Target, the malonate decarboxylase acyl carrier protein from Pseudomonadota: MEILEFEFKAGAPATQRCLVGCVGSGDLEVLMEPNVDGVLSVQVTTSVDGSEARWQNLFERMFAESLYPAMKLEINDFGATPGVVRLRIEQGLEEMGHA

Starting binder, a nanobody of 122 residues: DVQLVESGGGLVQPGGSLRLSCAASGRTDSDYSMGWFRQAPGKEREFIGAIYLDNGEIYYALSEKGRFTISRDNSKNTLYLQMNSLRPEDTAVYYCAARLFTRAGRRLSGYWGQGTLVTVSS

Here is the predicted structure of the unmutated complex.
């Protein structure tokens, strides 16, 4: 079990809190909430050791494409693929009205 | 590295206006934003708003109700915070901050000014 932390530039703060995903093998749970510090902060708790570089590369690709809202992402990972990670974050943004 | 110097703080009566300045100096090869924060005694630091220098977008905290305006001097590396209709609860130390990012958007170390005190009292 590793805890990883990242921060990225962000746009205007998110407007509400959201929880997406589920606890299960190959999936993840993401808590998304407004960040009063005006950045995109990410904390990943993962069952997959030694994965920091893979998470960093995923987030750099995702967050470089567009400016995401300022929020805190708390991710509990159970072995999700990059595609599932992206899907859950985009699902949460849509539910918060930022899609 | 970047050095930030705030100025323009002072004593002002309720309902008054004040403009804070933040002069940035030094060199940076990174993208960065500049922003304003404040901290009242015994309270947590509060985000007010920021500007990203790569695209010029300005963002305000959701709690901001339009009394404060952020602007930039195009001829200088200076950020302003215009504060109108000031209230006693606006009394705080106001900080300018710079946040540096890689081209991929990852946060690097940031810089803070020493702060300027604003007191709103009759």
């Amino acid at each position: 079990m590793e805890i990883l932390e990242f921060e990225f530039k962000a746009g205007a703060p998110a407007t509400q809190r959201c929880l997406v995903g589920c606890v299960g093998s190959g999936d993840l749970e993401v808590l998304m909430e407004p960040n009063v510090d005006g950045v995109l902060s990410v904390q990943v708790t993962t069952s997959v050791d030694g994965s920091e570089a893979r998470w960093q590369n995923l987030f750099e690709r995702m967050f470089a494409e567009s400016l995401y809202p300022a929020m805190k992402l708390e991710i509990n990972d159970f072995g999700a693929t990059p595609g599932v990670v992206r899907l859950r974050i985009e699902q949460g943004l849509e539910e918060m009205g930022h899609a | 590295d970047v050095q930030l110097v705030e100025s323009g703080g002072g004593l002002v009566q309720p309902g008054g206006s004040l403009r804070l300045s933040c002069a940035a100096s030094g060199r940076t090869d990174s993208d960065y934003s500049m922003g304003w924060f404040r901290q009242a005694p015994g309270k947590e630091r509060e985000f007010i708003g920021a500007i990203y220098l790569d695209n010029g977008e300005i963002y305000y905290a959701l709690s901001e109700k339009g009394r404060f305006t952020i602007s930039r001097d195009n001829s200088k590396n200076t950020l302003y915070l215009q504060m109108n209709s000031l209230r006693p609860e606006d009394t705080a130390v106001y900080y300018c901050a710079a946040r540096l990012f890689t081209r991929a958007g990852r946060r690097l170390s940031g810089y803070w000014g020493q702060g300027t005190l604003v007191t709103v009292s009759s």

The site centres on a target strand, E5 to F8, where acidic and aromatic side chains alternate, and on the loop that follows it from K9 to T15. The target also contributes a loop from V36 to V39, the helical residues Q56 and E60, and the loop residues A64, E65, L67 and A70. Numbering is sequential along each chain and follows no antibody scheme. All structures and rankings here are computed, and none has been checked by experiment.

The first variant swaps F to W at position 101, in the binder's CDR3. The starting design has no reliably modelled pose, so the contacts of F101 are unknown. The variant ranks far better and becomes the best design so far. W101 lies against target F8 and K9, and its larger ring probably supplies enough nonpolar surface to settle the loop on the strand.

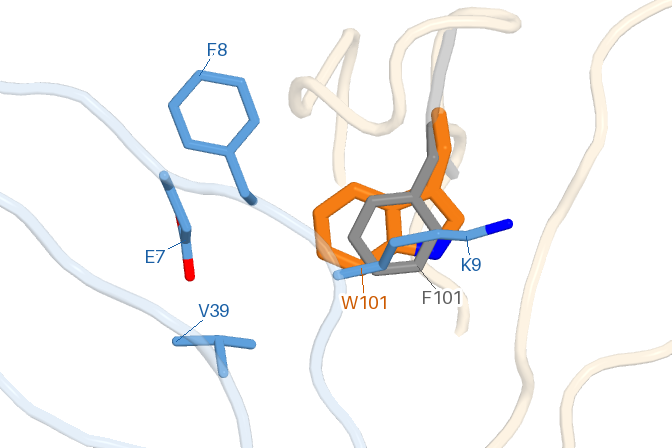
F to W at position 101 beside target E7, F8, K9 and V39, with the old side chain in gray, the new one in orange and target residues in blue. The close-ups each come from a single predicted structure, whose polar contacts are dashed; some don't hold up in repeat predictions, and the text doesn't count them.

The next swap is W to Q at position 101, replacing the ring that touches target F8 and K9. It is predicted to be severely damaging, and W101 stays. No dependable pose emerges, plausibly because a flexible polar amide cannot stand in for a broad aromatic face.

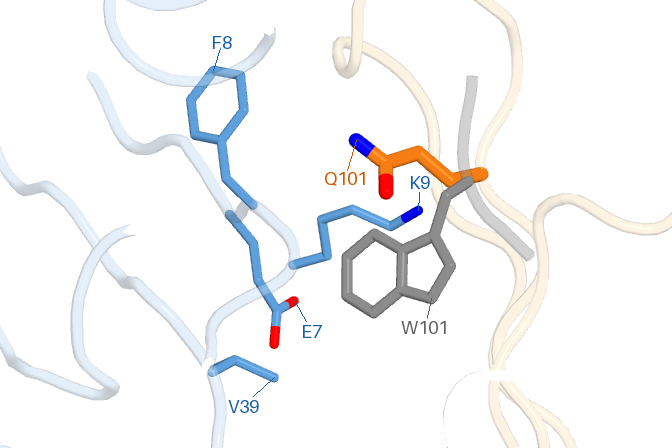
W to Q at position 101, overlaid on the earlier design's pose, with target E7, F8, K9 and V39.

Two CDR3 swaps come together, A to G at position 104 and R to Y at position 106. A104 rests on target E60, while R106 touches target F8 and Q56 and forms a salt bridge with E60. The pair is predicted to be tolerated, with no real change in rank, and is not kept. G104 only grazes target F8, E60 and A64, and Y106 lies across target F6, F8, Q56 and E60. The added aromatic packing may offset the lost salt bridge.

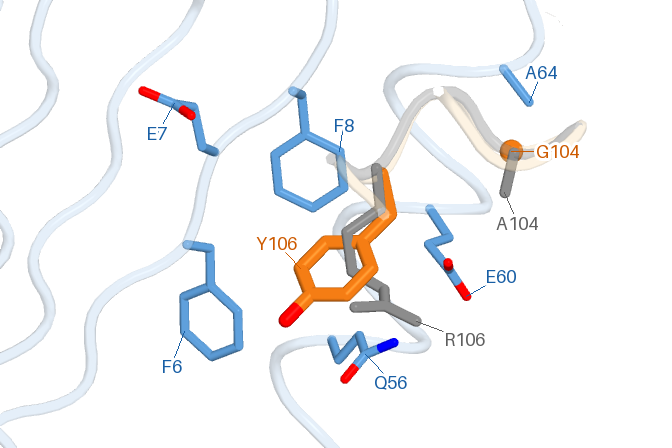
A to G at position 104 and R to Y at position 106, with target F6, E7, F8, Q56, E60 and A64.

Another variant combines W to F at position 101 with A to S at position 104. The old residues touch target F8 and K9, and target E60, respectively. It ranks far worse and is set aside without a credible pose. Since F101 also fares poorly in the starting design, the smaller ring could explain the loss, leaving the effect of serine unknown.

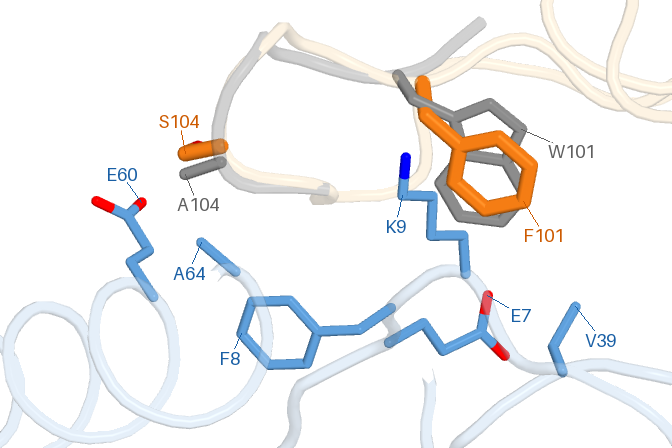
W to F at position 101 and A to S at position 104, with target E7, F8, K9, V39, E60 and A64.

The same residues, with their contacts to target F8, K9 and E60, are then swapped W to D at position 101 and A to L at position 104. The predicted damage is large, and neither swap is retained. The binder cannot be placed with confidence. Aspartate removes the ring and brings negative charge toward an acidic strand, and leucine may crowd the helix, but these effects cannot be separated.

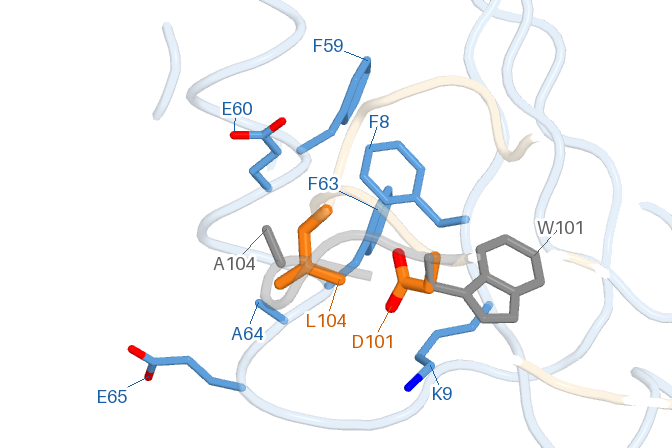
W to D at position 101 and A to L at position 104, overlaid on the earlier design's pose, with target F8, K9, F59, E60, F63, A64 and E65.

D to E at position 54, in CDR2, is paired with W to F at position 101. D54 forms a salt bridge with target K9, which W101 also touches along with F8. This variant ranks far below the best design so far and is dropped. It has no settled pose. Glutamate keeps the charge, so the smaller ring is the likelier cause, though the longer acid may contribute.

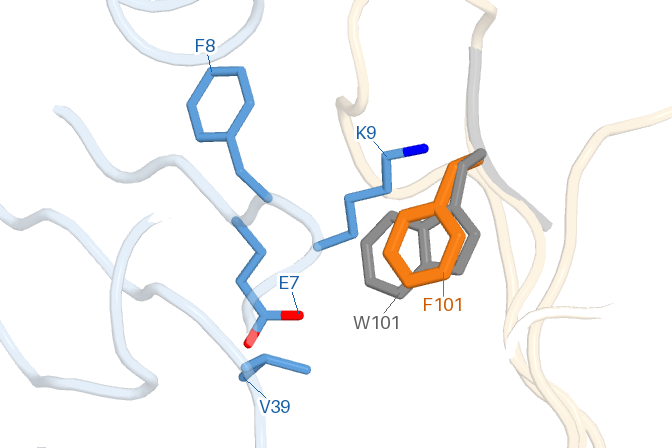
W to F at position 101, with target E7, F8, K9 and V39.

The next variant carries R to I at position 99 and G to V at position 105. R99 hydrogen-bonds to the backbone of target D37 and touches V39, while G105 makes a backbone-to-backbone hydrogen bond with target K9. The combination is predicted to be strongly damaging and is not adopted. No trustworthy pose remains. Isoleucine cannot make arginine's side-chain hydrogen bond, and a branched valine may hold the two backbones apart.

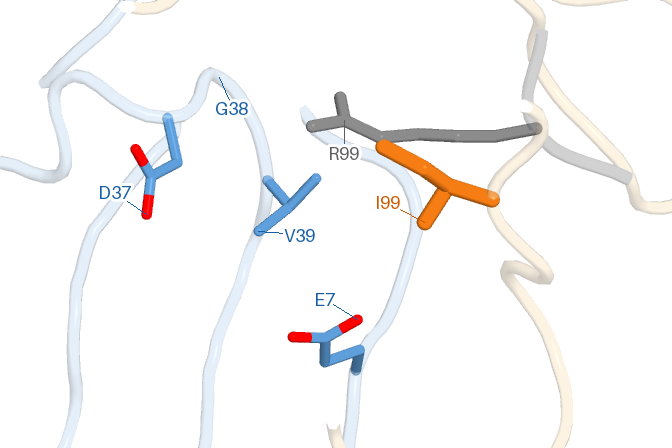
R to I at position 99, with target E7, D37, G38 and V39.

D to N at position 31, in CDR1, comes with S to P at position 109, in CDR3. Neither old residue touches the target consistently. The variant ranks better, and both swaps pass into the best design so far. N31 hydrogen-bonds to target K9, while P109 makes no lasting contact.

Other binder residues shift as well. R99 leaves target D37 and V39 for a salt bridge with target E7, W101 gains contact with that same glutamate, and R103 takes over from A104 in packing against target E60. Removing a negative charge may suit this acidic site, and proline may stiffen CDR3, but neither swap can be credited alone.

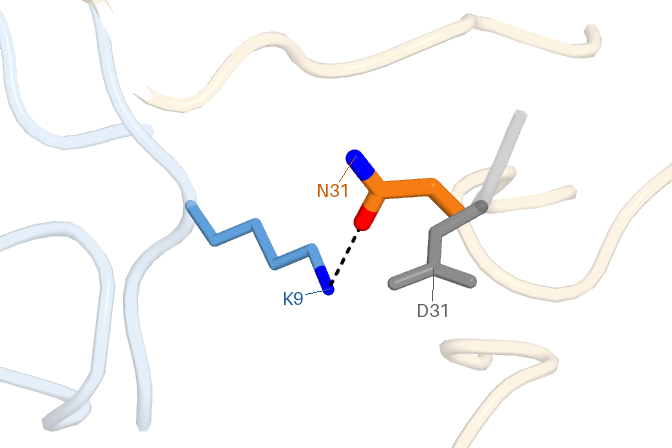
D to N at position 31, with target K9.

R to K at position 103 is combined with A to V at position 104. R103 lies along target E60, A64 and E65, forming salt bridges with the glutamates, and A104 now touches target Q56. The variant ranks worse and is not kept. K103 touches only E60, without the salt bridges, V104 stays on Q56, and binder N31 loses its bond to target K9. Positive charge alone seems insufficient here, perhaps because arginine's broad guanidinium group spans the acids better, although valine may also displace the loop.

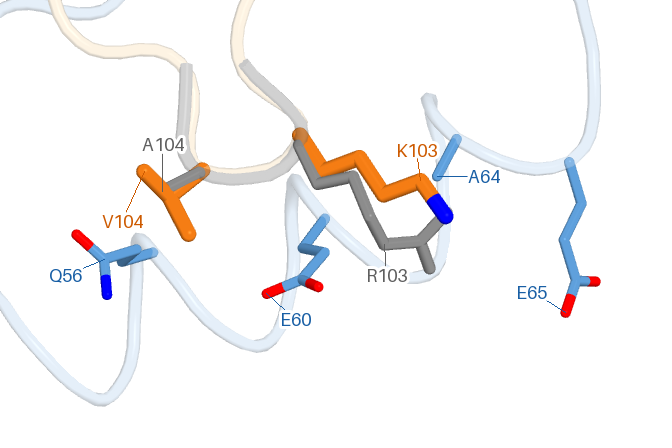
R to K at position 103 and A to V at position 104, with target Q56, E60, A64 and E65.

W to Q at position 101 is tested again, now that the ring contacts target E7, F8, K9 and V39. The variant ranks far worse, so tryptophan remains. The absence of a reliable pose suggests that this position needs ring packing even with N31 and P109 present.

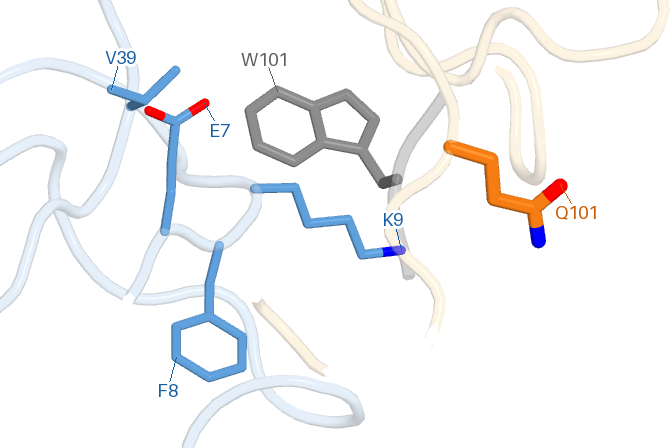
W to Q at position 101, with target E7, F8, K9 and V39.

Y to F at position 52, in CDR2, accompanies W to D at position 101. Y52 rests on target K9 and A10 and hydrogen-bonds to the A10 backbone, while W101 covers target E7, F8, K9 and V39. The pair is predicted to be highly damaging and is discarded. No convincing pose is found. Losing the ring at 101 could account for this by itself, so little is learned about position 52.

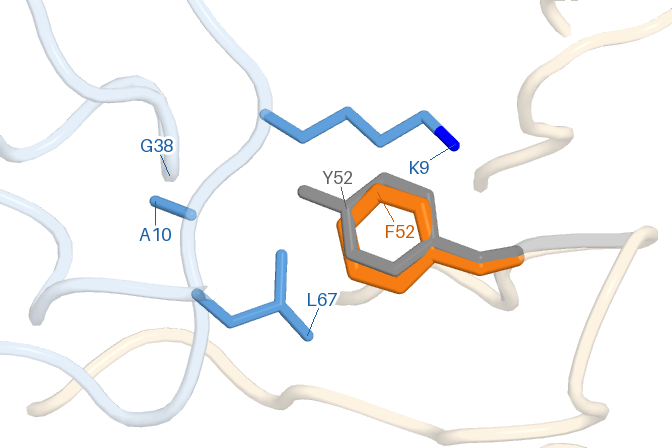
Y to F at position 52, overlaid on the earlier design's pose, with target K9, A10, G38 and L67.

Y to F at position 52 next appears with G to A at position 105. Y52 holds target K9 and A10 as before, and the backbone of G105 now bonds to that of target E7. This variant ranks far worse, leaving the best design so far unchanged. Removing a hydroxyl and adding a methyl group is enough to leave the pose undefined. The cause may be the lost bond to target A10, crowding where the backbones meet, or both.

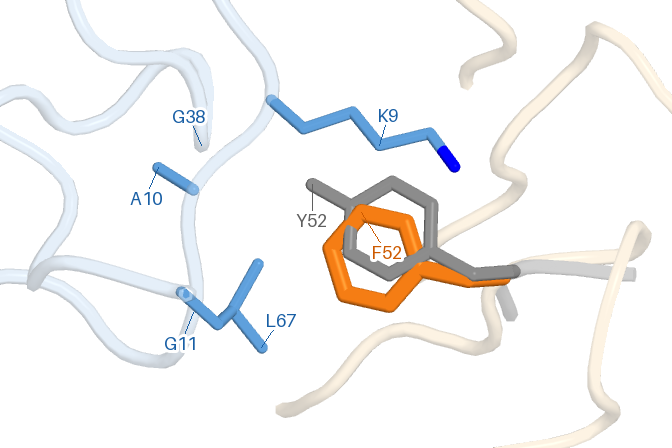
Y to F at position 52, with target K9, A10, G11, G38 and L67.

Y to M at position 59, in CDR2, is joined by R to K at position 107, in CDR3. Y59 touches target G11, A12 and L67, while R107 forms salt bridges with target E5 and E7 and lies against E7. The pair is predicted to be advantageous and gives a new best design so far. M59 touches target G38, and K107 keeps the bridge to E5 and the packing on E7, but not the bridge to E7. Binder N31 loses its bond to target K9. These contacts do not readily explain the gain.

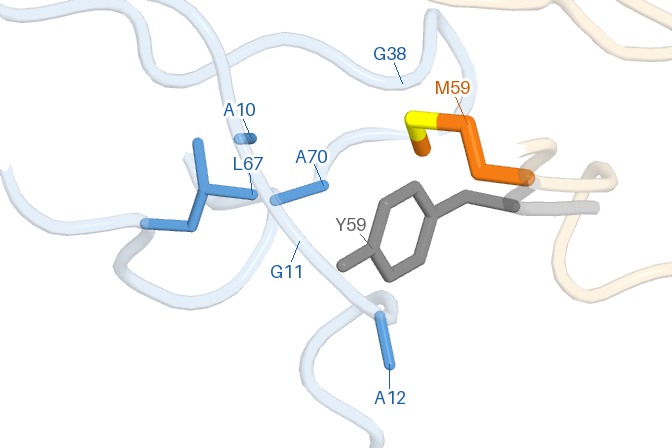
Y to M at position 59, with target A10, G11, A12, G38, L67 and A70.

Y to Q at position 52 is tried with R to F at position 103. Y52 engages target K9 and A10, and R103 engages target E60, A64 and E65. The ranking falls steeply, and neither swap is carried forward. There is no secure pose to inspect, but glutamine gives up the ring against K9 and phenylalanine cannot form salt bridges, so either could be responsible.

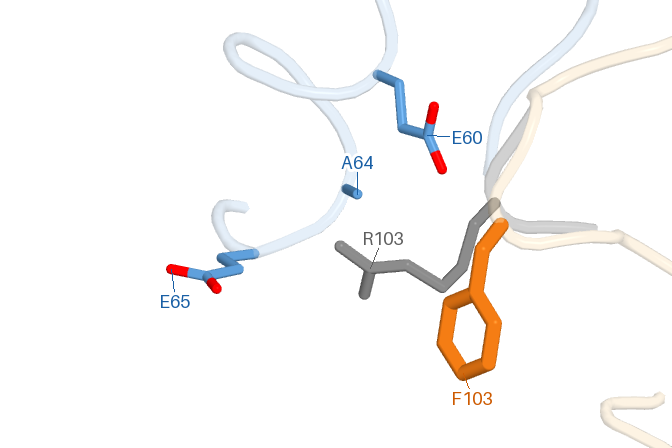
R to F at position 103, with target E60, A64 and E65.

M to Y at position 59 and W to F at position 101 restore two starting residues. M59 touches target G38, and W101 touches target E7, F8, K9 and V39. The swaps are predicted to be tolerated, ranking about level with the best design so far, which stays in place. Y59 returns to target G11, A12 and L67, and F101 reaches the same residues as tryptophan. In the binder's framework, F37 now touches target D37, R45 forms a salt bridge with it, and F47 replaces L62 against target P13.

F101 therefore fares much better here than before. This variant differs from the start only by N31, P109 and K107, which together may support the interface enough for a smaller ring to serve.

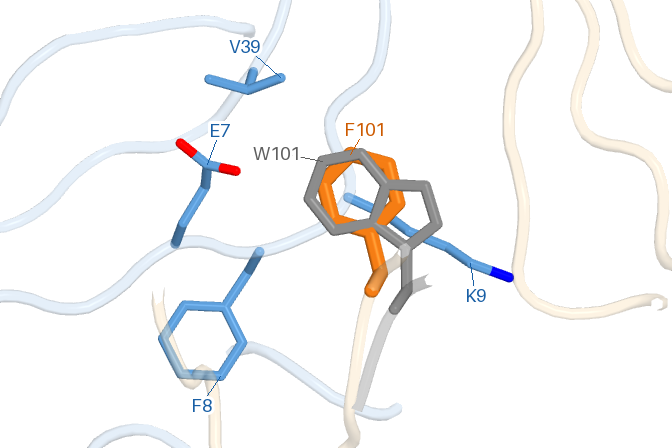
W to F at position 101, with target E7, F8, K9 and V39.

Y to W at position 52 is paired with G to L at position 105. Y52 lies on target K9 and A10 and bonds to the A10 backbone, while G105 bonds to the backbone of target E7. The variant ranks far worse and is rejected, with no well-defined pose. Both swaps add bulk where the binder approaches the target's main chain, so crowding is a plausible cause.

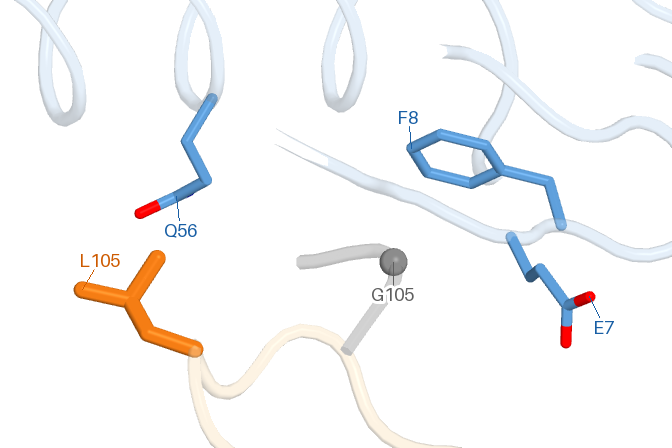
G to L at position 105, overlaid on the earlier design's pose, with target E7, F8 and Q56.

The best design overall has this sequence: DVQLVESGGGLVQPGGSLRLSCAASGRTDSNYSMGWFRQAPGKEREFIGAIYLDNGEIMYALSEKGRFTISRDNSKNTLYLQMNSLRPEDTAVYYCAARLWTRAGRKLPGYWGQGTLVTVSS

It carries D to N at position 31, Y to M at position 59, F to W at position 101, R to K at position 107 and S to P at position 109. It ranks far better than the start, and its interface is predicted with moderate confidence.

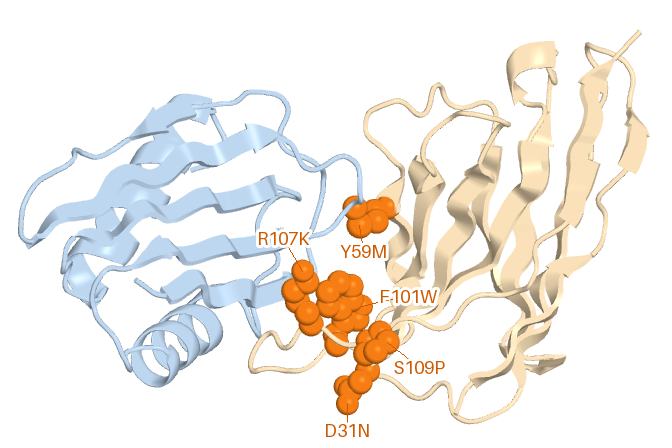
The whole final complex, with the target in pale blue, the binder in pale orange and the side chains that differ from the start as orange spheres.

The predictions favor an aromatic ring at binder position 101, against target E7, F8, K9 and V39. Tryptophan is the safer choice, as phenylalanine serves only alongside other changes. Around it they favor basic residues facing the target's acids: R99 at E7, K107 at E5, and R103 at E60 and E65. Binder D54 complements target K9, while Y52 and G105 bond to the target's backbone, and framework F47 and L62 add packing on its loops. N31 with P109, and M59 with K107, are favored as pairs, and positions 59, 104 and 106 show some latitude.

The clearest thing to avoid is a polar or acidic side chain in place of the ring at 101. The predictions also disfavor every variant that replaces Y52, R99 or R103 or adds a side chain at G105, although each of those swaps comes with a second one, so its own cost remains uncertain.